A tryptophan at the very end of the chain is the most distinctive residue of this site on the target, an HTH marR-type domain-containing protein. The rest of the site is a mix of helices and loops.

Target sequence: MTHQTLNELDLTSLLSLSFSTLITELHDKLSELGFEDIRPAHGFMFKRILPNGATGIELAESLGVSKQAISKMVDSLENSGYVTRQTHPTDKRGKIVVLTERGLAVMKAKEEIVAEIEQRWIANIGAERMQMLKEDLTTFVTKENTGKLSSSIRPVW

The starting 92-residue minibinder: GLSAEEVKEIFRIAFSKSKGPFYFLAGILQRLIKESKGEAREAAQKILDYFVVLGDESAVEEFTEEDLKLFDTEAGKRIIKELLAKLRAFSQ

Structure prediction before any mutation:
Amino acid sequence: MTHQTLNELDLTSLLSLSFSTLITELHDKLSELGFEDIRPAHGFMFKRILPNGATGIELAESLGVSKQAISKMVDSLENSGYVTRQTHPTDKRGKIVVLTERGLAVMKAKEEIVAEIEQRWIANIGAERMQMLKEDLTTFVTKENTGKLSSSIRPVW
Amino acid sequence: GLSAEEVKEIFRIAFSKSKGPFYFLAGILQRLIKESKGEAREAAQKILDYFVVLGDESAVEEFTEEDLKLFDTEAGKRIIKELLAKLRAFSQ
Repeated sequence: MTHQTLNELDLTSLLSLSFSTLITELHDKLSELGFEDIRPAHGFMFKRILPNGATGIELAESLGVSKQAISKMVDSLENSGYVTRQTHPTDKRGKIVVLTERGLAVMKAKEEIVAEIEQRWIANIGAERMQMLKEDLTTFVTKENTGKLSSSIRPVW
Repeated sequence: GLSAEEVKEIFRIAFSKSKGPFYFLAGILQRLIKESKGEAREAAQKILDYFVVLGDESAVEEFTEEDLKLFDTEAGKRIIKELLAKLRAFSQ
């Protein structure tokens, strides 16, 4: 047990601890709903697929992994019924990945679980402070975007 | 040098410390990919692919001979050493 108080943690440590707490609860609750095989990386992938699908190349760029890795992820998710491949709308030889009804259900469940967690935080700190927190984090993330930045793995996966 | 089984054991340990350390390690590997070339970049990319795609310690049993040979190169060993150093920093 550390004798350091939580007030002495720097911002990076507080963000990491907050994220770890949130993501653990999210995936525990998704598992309880029957989405046991959903891992953090899948949420990021599904978000990139919405609303109109994505090619394997687009997914690889967004996740920062190889196209071969994307193919393995898509195969596994397709076998579990979360995604399917369709013919590309403008290139008959190409394929896009789209969410199935089960894939959409995961994203809806995630949205509802996150909302429940936020309501609990609102009960602790108030709605105004929660809204201000979200706005400040958005500003920080927005200022970190430049035309030079490539895609990166997002921590909320 | 690292044997195939030693490489697999390193990955089992990294995956078993899942969640917080896993997310930081993925970010570190993405940075290393951007800063590396040749075999070092290739090794770092392969490690990142395994962390992101397979996600748990049982996945090490799917490592191919090509994967194991890549990790046994001098560049691959250097990337594994850097990963281990960061993993130790997160151990308490």

Every structure and binding outcome here was predicted, and none was measured.

The mutant D49->W/G55->Q was predicted to bind more weakly than the start. On binder helix 3, D49 had hydrogen-bonded to the side chain and backbone of target S66, while loop residue G55 only grazed target R39. Tryptophan cannot accept hydrogen bonds as aspartate does, but the mutant could not be placed reliably, so the cause stayed uncertain.

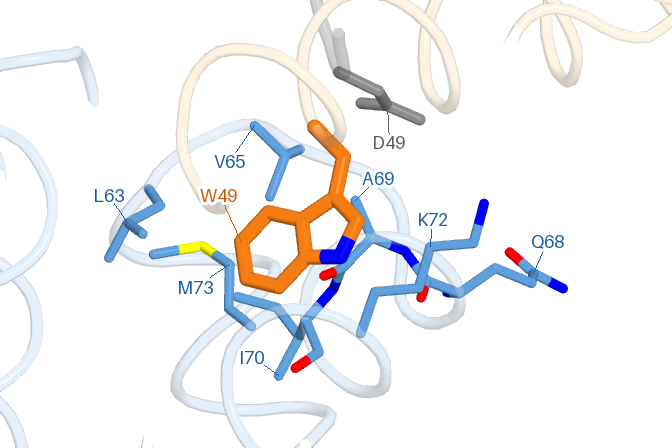
D49->W laid onto the earlier pose near target V65, A69 and K72, with the old side chain gray, the new one orange and target residues blue. Throughout, dashed lines are the polar contacts of just the one model drawn; the text follows the consensus of the predictions, so the two can differ.

K17->E/V52->M scored far above the start and became the running best. Valine 52, on helix 3, had rested against target V65 and M73. Methionine kept both and also reached A41 and F44, although a backbone hydrogen bond to target R39 was absent in this model. The binder's loop residue E17 merely brushed target T24, while K19 and Y23 gained hydrogen bonds to target T24 and W157, respectively. The longer, flexible methionine plausibly filled a hydrophobic hollow, but neither change was tested alone.

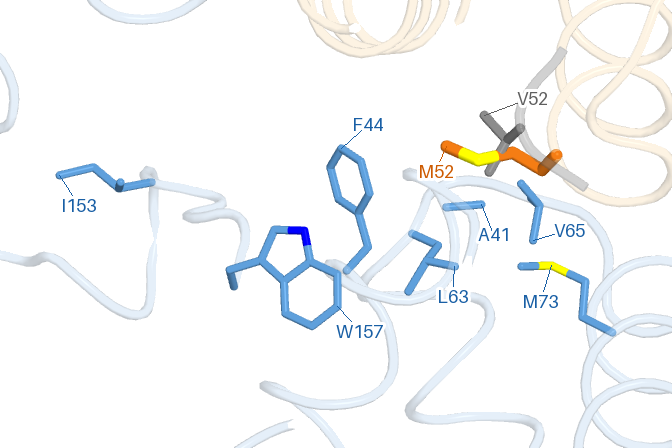
V52->M among target A41, F44, V65 and M73.

With F22->L/F90->S, predicted binding stayed about the same, and the running best was kept. Binder residue 22, on helix 2, moved from target P40 and A41 to S16, which residue 90 on helix 6 no longer touched. The pose shifted, trading K19's contacts with target T24 and H27 for packing of binder F15, L25 and A26 against target W157. Those gains may have offset the losses.

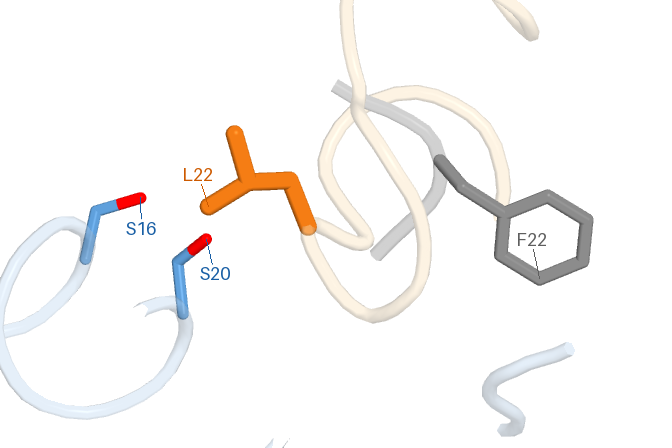
F22->L near target S16 and S20, with the old binder laid onto the new pose.

The modelled interface deteriorated sharply with Y23->L/F24->N. From helix 2, Y23 had nestled among target F19, I23, P40, F44, V156 and W157, hydrogen-bonding to H27 and W157. Leucine only skimmed V156, and asparagine lost F24's packing on target S16 and F19. The binder shifted, and K19 came away too. Removing both rings probably left this broad hydrophobic surface poorly covered.

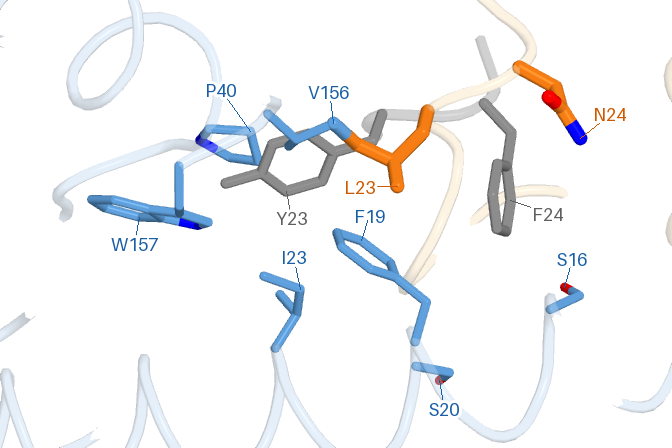
Y23->L/F24->N facing target S16, F19, I23, P40, V156 and W157.

S18->D made no real difference to predicted binding and was not kept. Serine and aspartate at this binder loop position both sat just within reach of target S20 and T24, consistent with one small polar residue standing in for another.

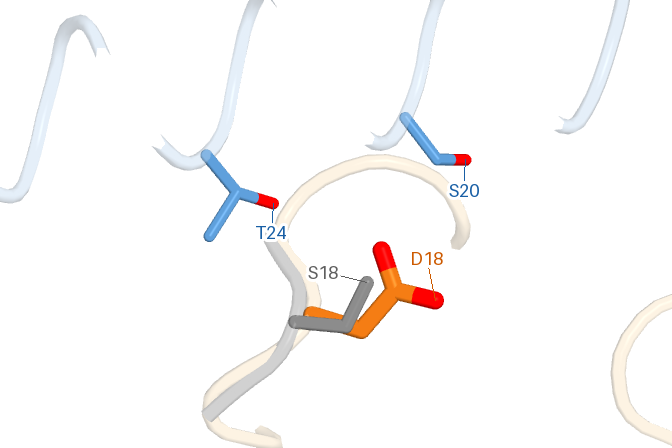
S18->D beside target S20 and T24.

Y23->F/Q45->M was expected to hurt binding. Phenylalanine lacks the hydroxyl, and residue 23 lost its hydrogen bonds, keeping only target F19 and V156 as packing partners in a shifted pose. On helix 3, methionine could not reproduce Q45's hydrogen bond to the backbone of target G64. Either loss of polar chemistry could have been responsible.

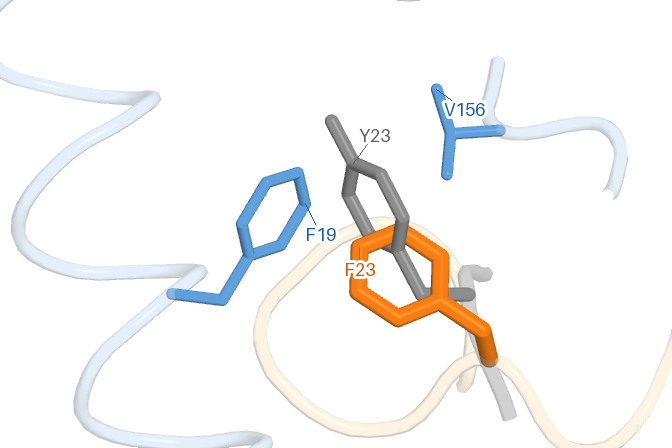
Y23->F near target F19 and V156, with the old binder laid onto the new pose.

S18->E/K19->F was predicted to bind far more weakly. Binder K19, at the start of helix 2, had lain along target I23, T24 and H27, with its backbone hydrogen-bonded to T24. Neither new residue held a steady contact, the pose moved, and Y23 lost its hydrogen bonds. A rigid ring may have fitted badly where a flexible lysine had lain, though the glutamate could also have contributed.

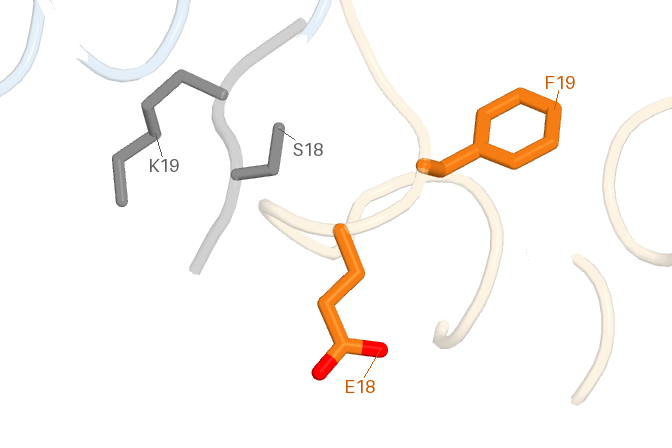
S18->E/K19->F with the old binder laid onto the new pose and no target residue close enough to draw.

On its own, F22->L scored about level with the running best and was set aside. Leucine left target P40 and A41 for glancing contact with T12 and S16. Again the binder shifted and K19 disengaged, while F15 and L25 packed against target W157 and S18 hydrogen-bonded to it. This change therefore sufficed to move the pose without F90->S.

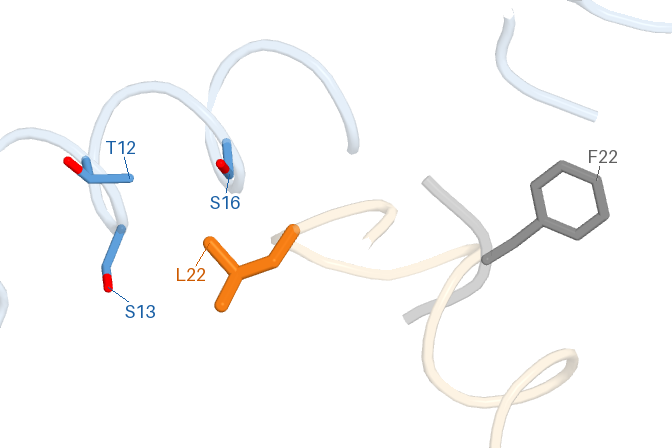
F22->L near target T12, S13 and S16, with the old binder laid onto the new pose.

K19->T/L48->H scored below the running best. Threonine kept the backbone hydrogen bond to target T24 and added a bond to the backbone of I23. On helix 3, histidine retained leucine's contact with target V65 and hydrogen-bonded to G64 and R154. These gains did not explain the result. The cost may have lain elsewhere, since binder Y23 stopped packing on target W157, and F24 left target S16 and F19.

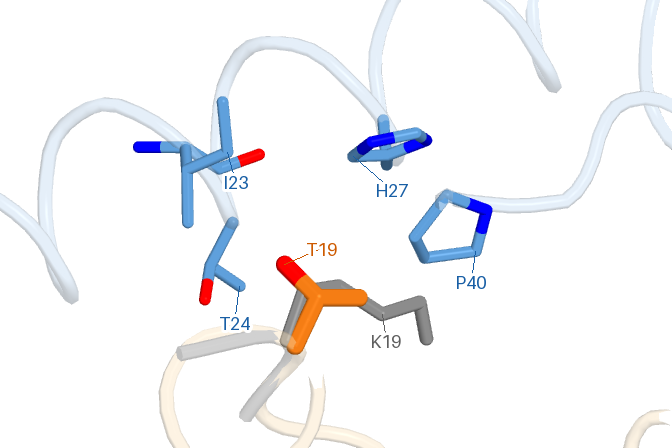
K19->T alongside target I23, T24, H27 and P40.

F22->N/D49->S was predicted to weaken binding greatly. It removed both the binder ring that had covered target P40 and A41 and the carboxylate beside target S66. No dependable pose emerged, so the new contacts were unknown. The same had happened when D49 was replaced before, which suggested that the aspartate mattered, although each mutant carried another change.

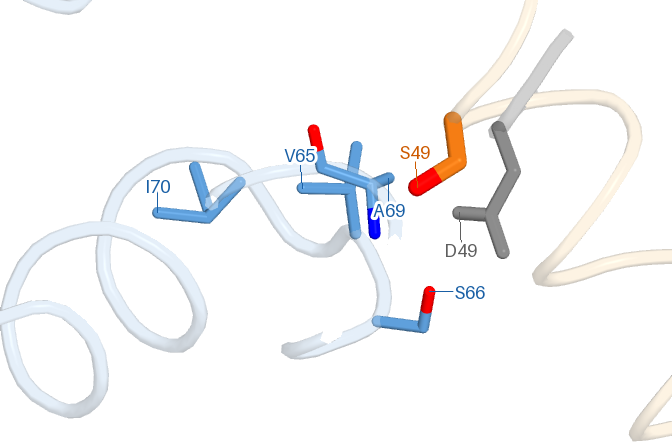
D49->S laid onto the earlier pose near target V65, S66 and A69.

Predicted binding also fell steeply with G20->Y/Q30->I, both on helix 2. G20 had sat close to target F19, S20, I23 and T24, probably with little room for a side chain, and tyrosine only brushed T24 in a displaced pose. Isoleucine lost Q30's hydrogen bond to the backbone of target L63, and K19 lost contacts as well. Crowding, the missing amide or both may have been to blame.

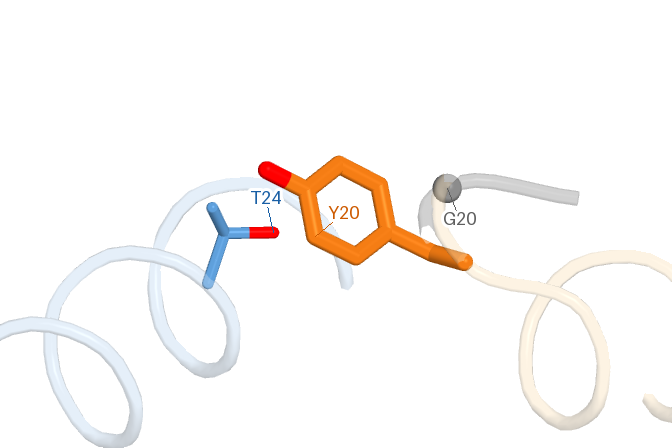
G20->Y near target T24, with the old binder laid onto the new pose.

S18->D/L54->Y was predicted to bind more tightly and became the running best. D18 now hydrogen-bonded to target T24. In another binder loop, Y54 made a backbone hydrogen bond to target R39, which leucine had hardly reached, while binder F24 lost its packing on target S16 and F19. Since S18->D alone had been neutral, the gain probably came from the tyrosine or from the pairing.

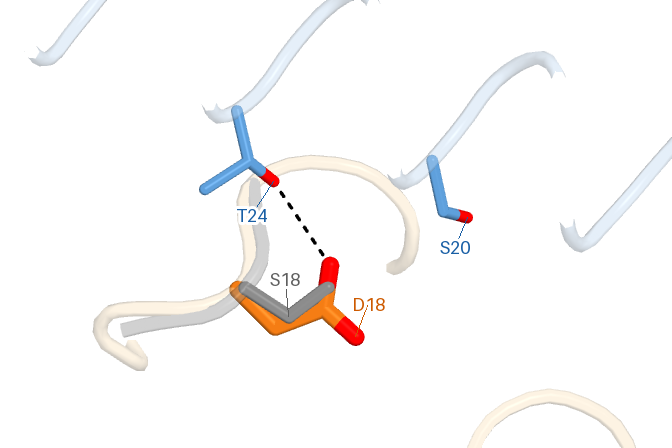
S18->D next to target S20 and T24.

The modelled interface improved with F51->L, which was carried forward. Both side chains at this helix 3 position made only marginal contact with target R39, so the contacts offered no explanation.

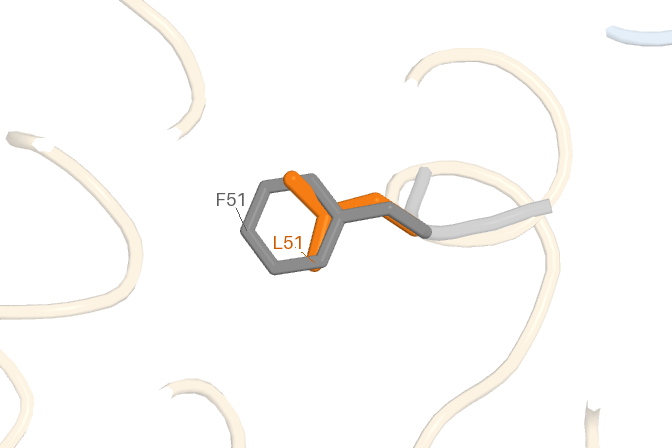
F51->L, with no target residue close enough to draw.

D18->I scored far below the running best. Aspartate had only lightly touched target S20 and T24 in that design's model. Isoleucine packed against S20, but binder K19 lost its packing on target I23 and T24, and Y23 lost target F44 while gaining P155. A branched hydrophobic residue in this loop may have unsettled the start of helix 2.

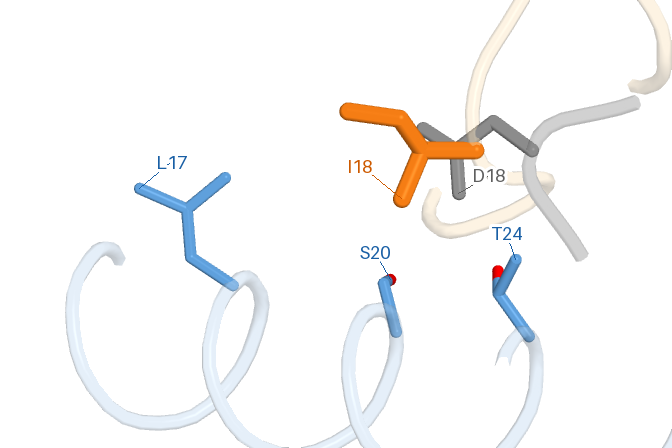
D18->I near target L17, S20 and T24.

M52->F left predicted binding essentially unchanged and was not adopted. Phenylalanine kept the backbone hydrogen bond to target R39 and the packing on A41, F44, V65 and M73, and added L63. The hollow apparently accepted either large hydrophobic residue. Binder K34 also came near the like-charged target R154, perhaps cancelling any benefit.

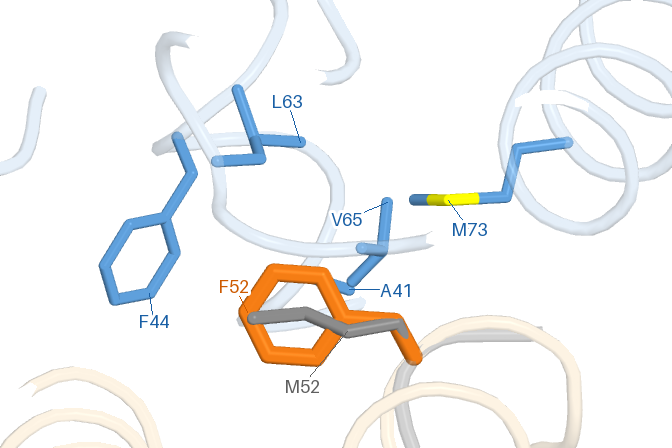
M52->F among target A41, F44, L63, V65 and M73.

The best design overall was K17->E/S18->D/F51->L/V52->M/L54->Y. Its interface was confidently modelled, and it was predicted to bind far more tightly than the start.

Final sequence: GLSAEEVKEIFRIAFSEDKGPFYFLAGILQRLIKESKGEAREAAQKILDYLMVYGDESAVEEFTEEDLKLFDTEAGKRIIKELLAKLRAFSQ

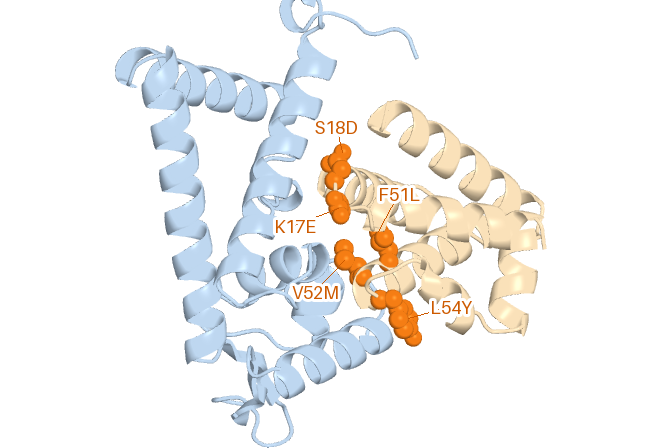
The whole final complex, with the target pale blue, the binder pale orange and side chains that differ from the start as orange spheres.

Taken together, the predictions favored a binder that covered this target's hydrophobic patches with helices 2 and 3 and bordered them with hydrogen bonds. On helix 2, that meant a tyrosine at 23 to pack among target F19, I23 and P40 and bond to H27 and W157. It was supported by a flexible lysine at 19, glycine at 20 and a small polar residue at loop position 18. Position 22 took phenylalanine or leucine, though leucine altered the pose.

On helix 3, the models favored methionine or phenylalanine at 52, reaching target A41 and F44, and aspartate at 49, facing target S66. Leucine was preferred at 51, and tyrosine at loop position 54 did well alongside D18. Binder Q30 and Q45 supplied hydrogen bonds to the target backbone at L63 and G64.

The predictions argued against bulky residues at binder positions 18 to 20, removing the tyrosine at 23, and giving up the native hydrogen-bonding side chains at 30, 45 and 49. Apart from D18->I, those warnings rested on paired changes, so they apply less firmly to any single position.